# Side-chain requirements of a nanobody interface with RelE

The target is the addiction module toxin RelE from Gammaproteobacteria.

Target sequence: MANITQILQTPTFKKAVKKLHKNQKTDLDNAIKELMKEPLLGEQKKGDLSFLRVHKFKMVKQLTLLGYSYEDGTVTLELMALGSHENFYRDVKNIF

Starting nanobody, numbered sequentially along the chain: EVQLVESGGGVVQPGGSLRLSCAASGFTFSNYWMYWYRQAAGIERELIASIGIFGGKYYVDSVKGRFTISRDNSENTMYLQMNSLRAEDTGLYYCAKDKNLALVAGGPPPPSDLVWGQGTLVTVSS

In silico complex, binder last:
Amino acid sequence: MANITQILQTPTFKKAVKKLHKNQKTDLDNAIKELMKEPLLGEQKKGDLSFLRVHKFKMVKQLTLLGYSYEDGTVTLELMALGSHENFYRDVKNIF
Amino acid sequence: EVQLVESGGGVVQPGGSLRLSCAASGFTFSNYWMYWYRQAAGIERELIASIGIFGGKYYVDSVKGRFTISRDNSENTMYLQMNSLRAEDTGLYYCAKDKNLALVAGGPPPPSDLVWGQGTLVTVSS
């Protein structure tokens, strides 16, 4: 039973959002709403990145990866990274 | 305690402009979708605009192009800039938030699932 009551953002995520245009922000809001309803939707990564789930969605027709952490049975969704497939994993590995 | 306080209503002529504000307190404003509703005399409240946590905006057709919703998370305040006002825009304007973050699954929430402000009156008359 998912009941998200808190959304946190890392500095990396905040930077990525600041660069978005208005149409991109609309698509991001919709993607976050989907995750709040189903926070286990993103694919949990393995190994050193096992804290991370990745949700893929379209942002103005561009495949975009949303990195977040969520522990089942809790109320907090932490948004960690946002980017294209090619940049996303490079950025995550350099930062986290 | 959650509080939503609307302000900025008044009397204007057709074609005029008003800017409404909704000051929020008692919750983490930046985490909630926020809404503007209006209620004309004898009619149920109707959604007119919404704004997401990252600034994604929705408008009903009757106000699209004339009204602009915005938010300032550092001041815990939502705004509605209303331009080119018409007589049919007359009514009580309410700000609202979801009772819980996860209640809304794509559409506007039913009124019973919202926390409401007191409303601010907008009168458009010649």
């Amino acid at each position: 039973m998912a009941n998200i009551t808190q959304i946190l953002q890392t500095p990396t995520f905040k930077k990525a959002v600041k660069k978005l245009h208005k149409n991109q922000k609309t698509d991001l809001d919709n993607a976050i709403k989907e995750l709040m309803k189903e926070p286990l939707l993103g694919e949990q990564k393995k190994g050193d990145l096992s804290f991370l789930r990745v949700h893929k969605f379209k942002m103005v027709k561009q495949l975009t990866l949303l990195g977040y952490s969520y522990e089942d049975g809790t109320v907090t969704l932490e948004l960690m990274a946002l980017g294209s497939h090619e940049n996303f994993y490079r950025d995550v590995k350099n930062i986290f | 305690e959650v509080q939503l306080v609307e302000s900025g209503g008044g009397v204007v002529q057709p074609g005029g402009s008003l800017r409404l504000s909704c000051a929020a307190s008692g919750f983490t404003f930046s985490n909630y979708w926020m809404y503007w509703y209006r209620q004309a005399a004898g009619i149920e409240r109707e959604l007119i605009a919404s704004i997401g946590i990252f600034g994604g905006k929705y408008y009903v057709d009757s106000v699209k192009g004339r009204f602009t919703i915005s938010r300032d998370n550092s001041e815990n305040t939502m705004y509605l800039q209303m331009n080119s006002l018409r007589a049919e825009d007359t009514g009580l304007y309410y700000c609202a938030k979801d009772k819980n973050l996860a209640l809304v699954a794509g559409g506007p929430p039913p009124p019973s699932d919202l926390v409401w402000g007191q409303g601010t009156l907008v009168t458009v008359s010649s």

All structures, and the effect of each replacement on binding, are computed predictions rather than measurements.

## The aromatic residues and neighbouring loops

The first design carries Gly56Pro/Leu101Ile. In the starting binder, the initial baseline, Gly56 of CDR2 makes a backbone hydrogen bond to target Asp29, and Leu101 of CDR3 rests against target Ile4, Thr5, Ile7 and Met36. Following these replacements, the nanobody is predicted to bind more weakly. No reliable pose emerges. Proline lacks an amide hydrogen and may disrupt the bond to Asp29, but the two effects cannot be separated.

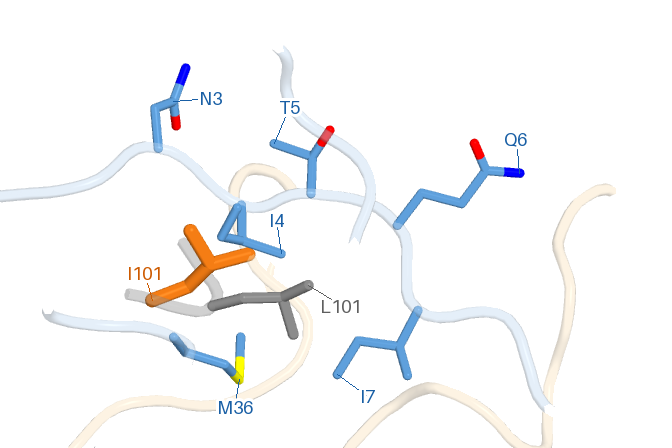
Leu101Ile near target Ile4, Thr5, Ile7 and Met36, with the old side chain gray, the new one orange and target residues blue. In every panel, a dashed line is a polar contact in that particular model; the description keeps to bonds found in a majority of the models.

Trp33Phe/Phe54Leu alters two aromatic residues. Trp33 of CDR1 lies on target Asp29, Lys33 and Met36, while Phe54 of CDR2 fills a largely hydrophobic pocket of target Gln9, Phe13, Val17, Leu28, Asp29, Ile32 and Leu79. The predicted consequence for complex formation is a gain, and this design becomes the baseline. Phe33 gives up Met36, Leu54 gives up Gln9 and Leu79 but retains its backbone bond to Asp29, and binder Tyr35 gains a hydrogen bond to target Lys33. One or both smaller side chains may let the loops settle better.

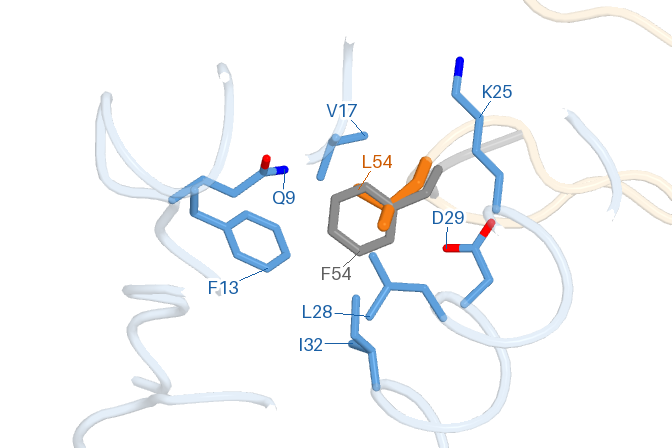
Phe54Leu among target Phe13, Val17, Leu28 and Ile32.

Tyr35Phe/Leu101Phe removes the Tyr35 hydroxyl, the likely partner of target Lys33, and enlarges a leucine now touching target Ile4 and Met36. When introduced, the pair greatly impairs predicted binding. The complex cannot be modelled with confidence, and either the missing hydroxyl or the added bulk could be responsible.

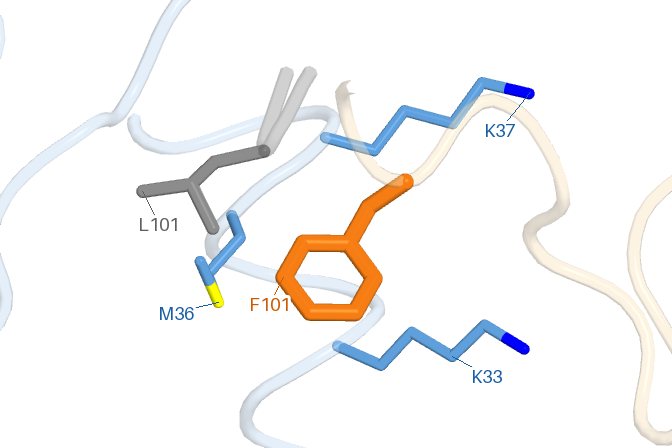
Leu101Phe near target Lys33, Met36 and Lys37, with the old binder superposed on the new pose.

Tyr35Val replaces only the CDR1 partner of target Lys33. Following this replacement, modelled binding is far weaker. The pose is uncertain, but valine presumably supplies neither the reach nor the polarity of tyrosine.

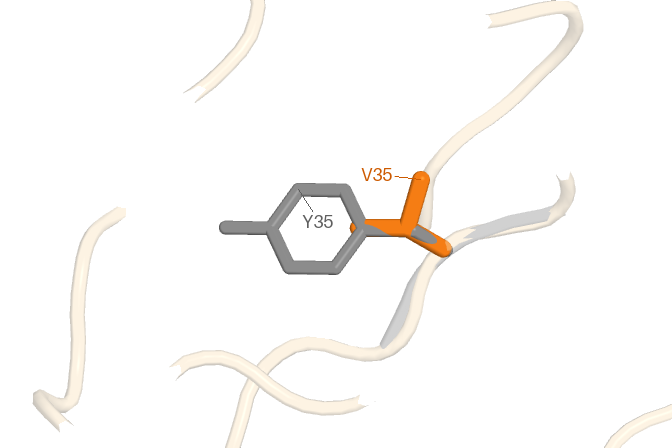
Tyr35Val, with the old binder superposed on the new pose.

## The interface margins and the pocket

Val104Ala shortens a CDR3 residue that only grazes target Lys37. The computed result is a gain in binding, and Ala104 joins the baseline. It lightly touches target Lys33 and Lys37, contacts too slight to explain the improvement.

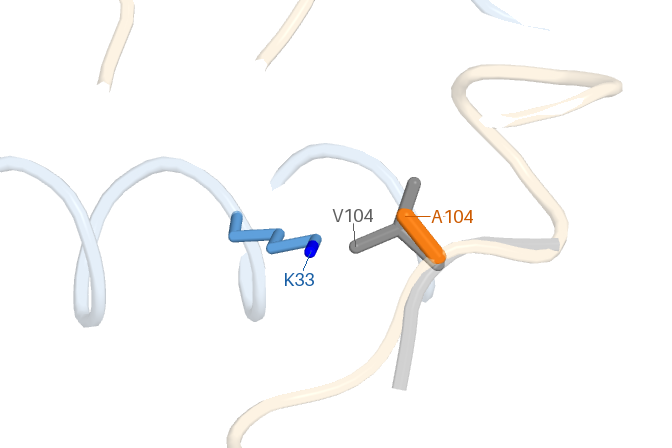
Val104Ala beside target Lys33.

Gly52Arg places a long, charged side chain at a CDR2 position in marginal contact with target Asp29. Its introduction severely impairs predicted binding. No dependable pose remains. Although arginine could in principle pair with aspartate, there is probably too little room here.

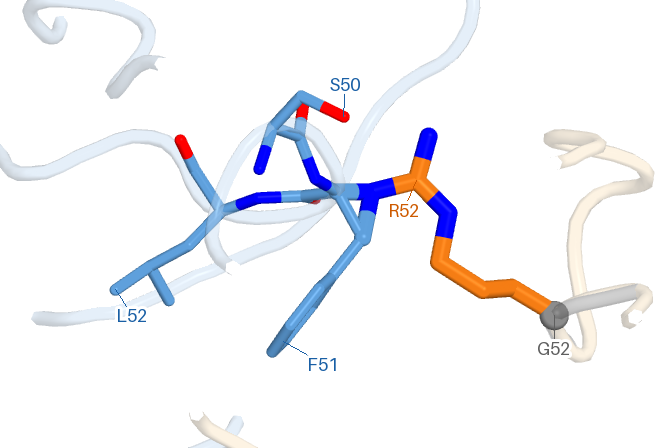
Gly52Arg near target Ser50, Phe51 and Leu52, with the old binder superposed on the new pose.

Leu54Phe/Ala104Pro changes the pocket leucine and the alanine that skims target Lys33 and Lys37. With both replacements, the nanobody is expected to bind more weakly. Phe54 again reaches target Gln9 and Leu79, whereas Pro104 has no persistent contact. Binder Ile53 loses target Ile7 and Ile32, and binder Asp98 loses its salt bridge to target Lys33, suggesting that one or both replacements displace neighbouring residues.

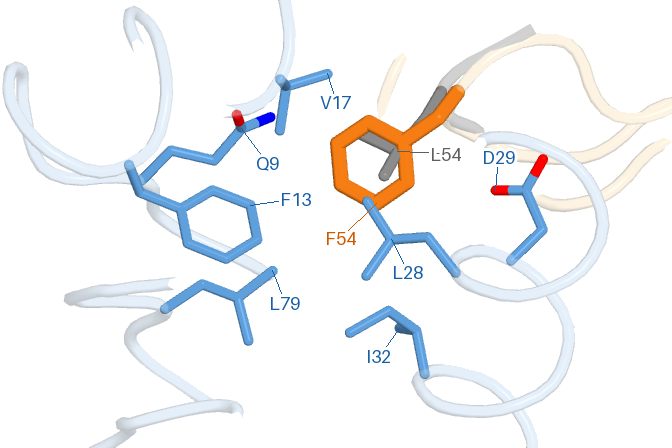
Leu54Phe among target Gln9, Phe13, Ile32 and Leu79.

Tyr35Asn substitutes a short amide for the tyrosine bonded to target Lys33. The modelled consequence is a loss of affinity. Asn35 makes no lasting contact with the target, so polarity without reach appears insufficient, although it costs less than valine.

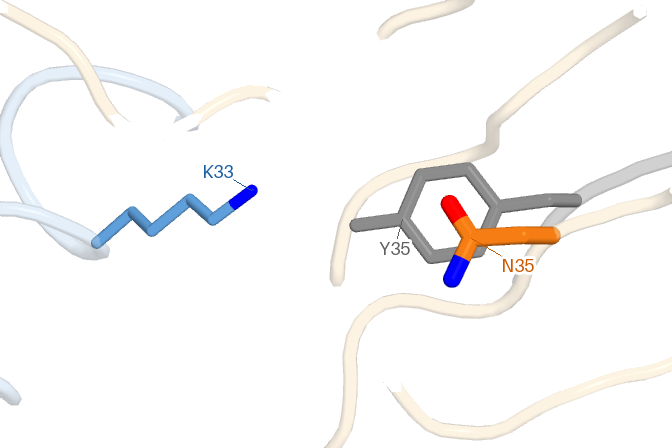
Tyr35Asn and target Lys33.

Leu54Tyr puts a phenol where leucine contacts target Phe13, Val17, Leu28, Asp29 and Ile32. In this binder, it greatly impairs predicted binding. Tyr54 hydrogen-bonds to target Gln9 and reaches Leu79, but binder Ile53 parts from target Ile7. The new bond probably cannot repay the cost of fitting a larger, more polar group into the pocket.

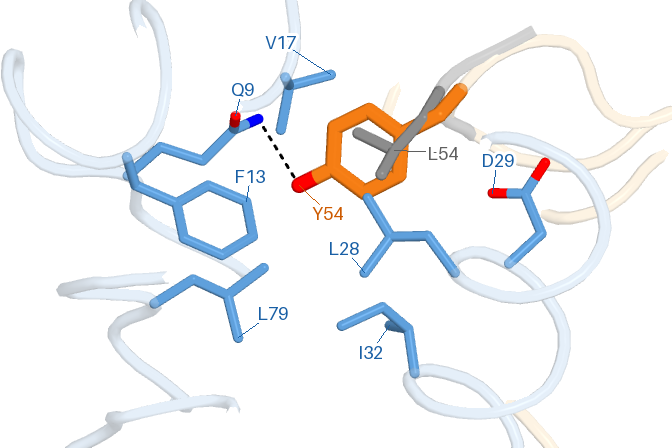
Leu54Tyr among target Gln9, Phe13, Val17 and Leu79.

## The target helix and N-terminal segment

Phe33Trp/Leu101Gly enlarges the ring lying on target Asp29 and Lys33 and removes the side chain covering target Ile4, Thr5, Ile7 and Met36. Following these replacements, computed binding is far weaker. The binder has no well-defined placement. Lost hydrophobic packing at position 101 is a plausible cause, though tryptophan may contribute.

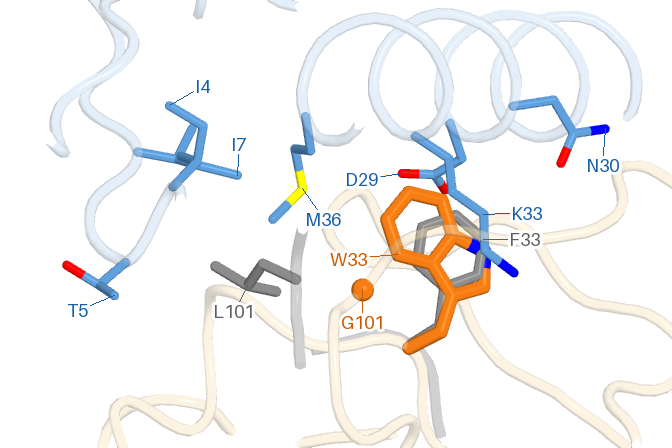
Phe33Trp/Leu101Gly with target Ile4, Ile7, Asp29, Lys33 and Met36.

Gly56Asp adds a carboxylate to a residue whose backbone bonds to target Asp29. The predicted effect on complex formation is a large loss. The pose is unreliable, but repulsion between the aspartates is plausible, and the turn may also need the conformational freedom of glycine.

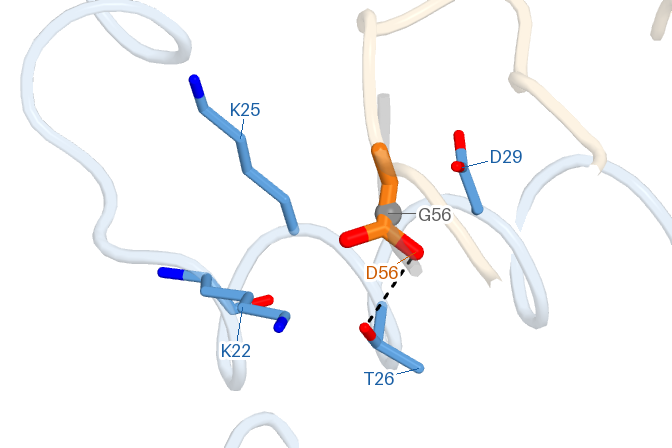
Gly56Asp near target Lys22, Lys25, Thr26 and Asp29.

Leu101Ile, now alone, moves the branch point of the side chain facing target Ile4, Thr5, Ile7 and Met36. When introduced, it impairs modelled binding. Ile101 contacts only target Met36 and Lys37, and binder Leu54 loses target Phe13. Reaching the target's N-terminal segment seems to depend on the shape of leucine as well as its hydrophobicity.

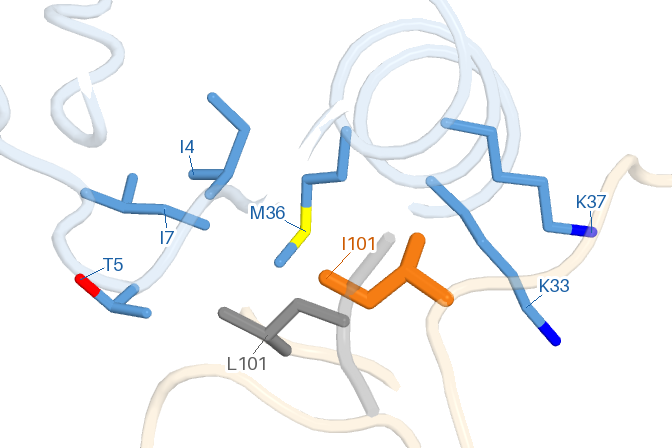
Leu101Ile with target Ile4, Thr5, Ile7, Met36 and Lys37.

Phe33Tyr adds a hydroxyl to the ring against target Asp29 and Lys33. After this replacement, the nanobody is predicted to bind much more weakly. Tyr33 retains that packing and adds hydrogen bonds to the backbone of target Asp29 and Asn30, so the contacts do not explain the loss. Removing the hydroxyl from water may cost more than bonds to an already hydrogen-bonded helix return.

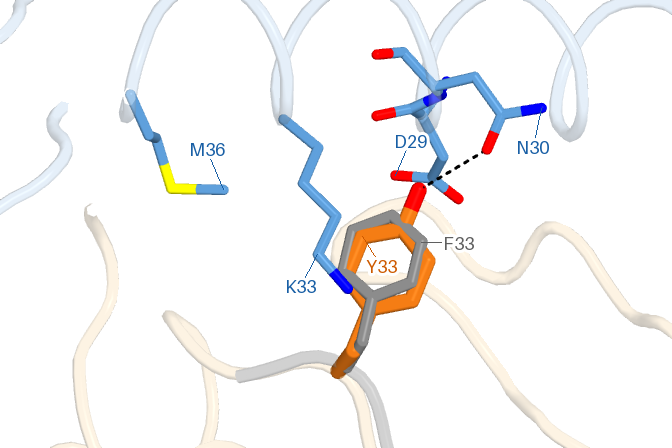
Phe33Tyr against target Asp29, Asn30, Lys33 and Met36.

Lys57Thr changes a CDR2 residue whose backbone bonds to target Thr26. The computed consequence is a gain in affinity, and Thr57 is carried forward. The backbone bond is unchanged. Removing a flexible, positively charged side chain near target Lys22 may help, although no new contact accounts for the gain.

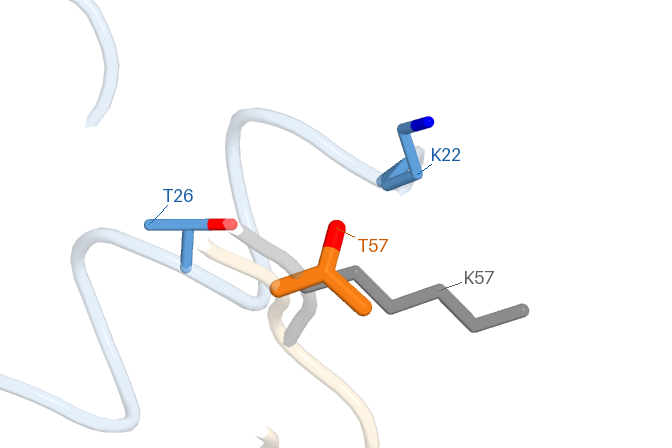
Lys57Thr beside target Lys22 and Thr26.

## CDR3 and the adjoining hydrophobic surface

Ala102Val enlarges a residue in glancing contact with target Ala2, Ile4, Met36 and Lys37. Its introduction sharply reduces predicted binding. Val102 brushes only Lys37, while binder Phe33, Leu101 and Ala104 lose their respective contacts with target Met36, Ile7 and Lys33. The branched side chain probably pushes CDR3 out of position.

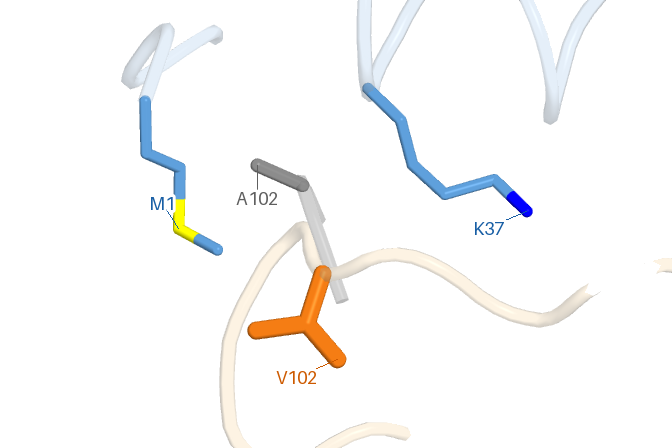
Ala102Val near target Met1 and Lys37, with the old binder superposed on the new pose.

Leu54Phe/Leu101Gly replaces both the pocket leucine and the leucine on target Ile4, Thr5, Ile7 and Met36. Following this pair, binding is expected to be far weaker. Phe54 gains target Gln9 and Leu79 but loses Val17, and Gly101 holds no stable contact. Binder Phe33, Ile53 and Ala104 also separate from target Met36, Ile7 and Lys33, respectively, which suggests a general loosening.

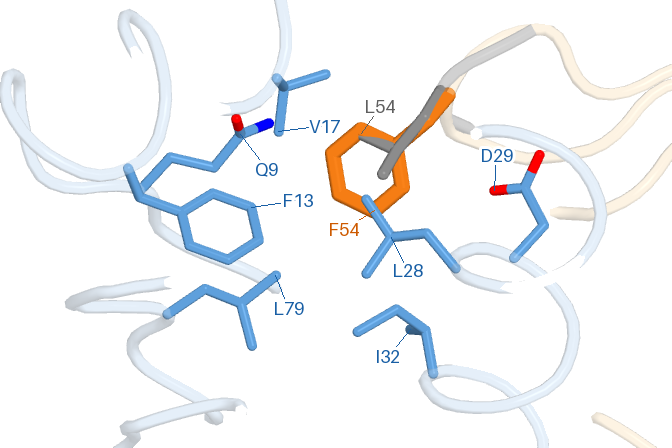
Leu54Phe with target Gln9, Phe13, Val17, Leu28 and Leu79.

Phe33Trp alone enlarges the ring that currently touches target Asp29, Lys33 and Met36. The modelled outcome for complex formation is a loss. Trp33 keeps these partners and adds target Ile32, so the indole may simply fit less comfortably against the helix despite touching more of it.

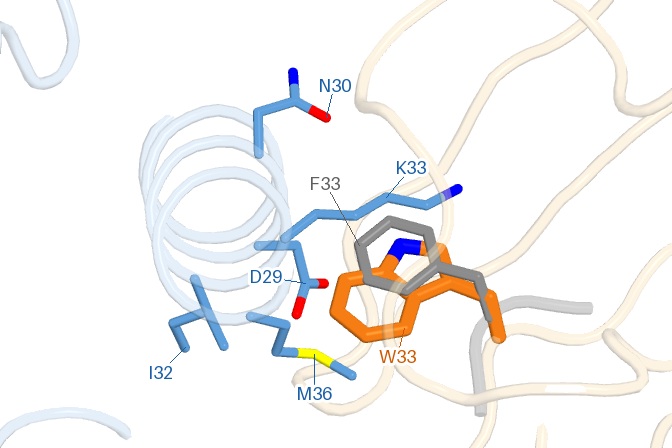
Phe33Trp against target Asp29, Ile32, Lys33 and Met36.

Lys99Arg/Ala105Tyr alters two CDR3 residues: Lys99 has no consistent target contact, and Ala105 lightly touches target Lys33 and Lys37. Introduced together, they improve predicted binding, and both enter the baseline. Arg99 still lacks a steady partner, Tyr105 lies against target Lys33, and binder Ile53 gains target Met36. Meanwhile Phe33 loses Met36, and Lys33 loses both its packing with Ala104 and its hydrogen bond from Tyr35, so that bond is unlikely to be all that Tyr35 provides. Aromatic packing along the lysine may explain the gain, but neither replacement is tested alone.

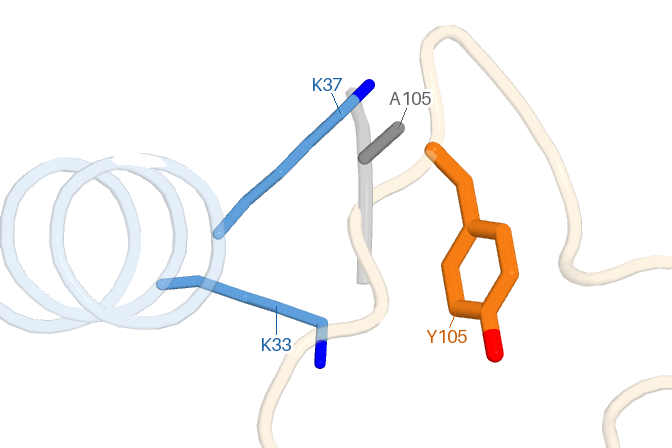
Ala105Tyr beside target Lys33 and Lys37.

Leu54Phe by itself changes the residue enclosed by target Phe13, Val17, Leu28, Asp29 and Ile32. Following this replacement, predicted binding is weaker. Phe54 adds target Gln9 and Leu79, but binder Asn31 loses target Ile7 and binder Ile53 loses target Ile32. As with tyrosine, a ring in the pocket appears to compromise adjacent packing.

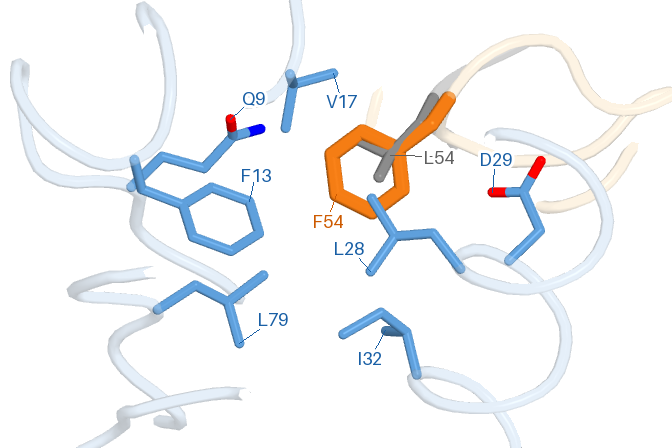
Leu54Phe among target Gln9, Phe13, Val17, Ile32 and Leu79.

## The complete interface

The best design carries Trp33Phe/Phe54Leu/Lys57Thr/Lys99Arg/Val104Ala/Ala105Tyr. Its interface is modelled with confidence, and it is predicted to bind far better than the starting nanobody.

Final sequence: EVQLVESGGGVVQPGGSLRLSCAASGFTFSNYFMYWYRQAAGIERELIASIGILGGTYYVDSVKGRFTISRDNSENTMYLQMNSLRAEDTGLYYCAKDRNLALAYGGPPPPSDLVWGQGTLVTVSS

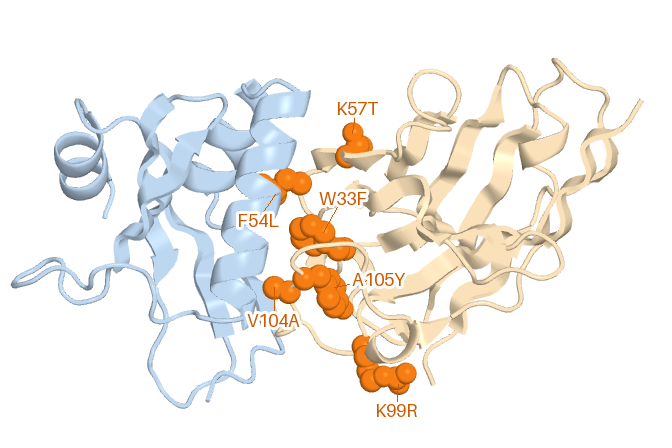
The final complex, with the target pale blue, the binder pale orange and side chains that differ from the start as orange spheres.

The predictions favor a binder anchored by CDR2. Leu54 occupies the pocket of target Phe13, Val17, Leu28 and Ile32, and Ile53 covers target Ile7, Ile32 and Met36. The backbone of binder residues 53 to 56 bonds to target Asp29, and that of residue 57, preferably threonine, to target Thr26. Leu101 covers target Ile4, Thr5 and Ile7, the last shared with binder Asn31. Around target Lys33, the preferred arrangement combines Phe33, a salt bridge from Asp98 and packing by Tyr105 (assessed only alongside Arg99), with tyrosine retained at position 35.

The predictions also favor small binder residues beside these anchors: glycine at 52 and 56, and alanine at 102 and 104. They disfavor aromatic rings at 54, tyrosine or tryptophan at 33, short side chains at 35, isoleucine at 101 and an acidic residue at 56. Additional contacts are a poor guide on this surface, where a larger side chain often gains partners at the expense of its neighbours.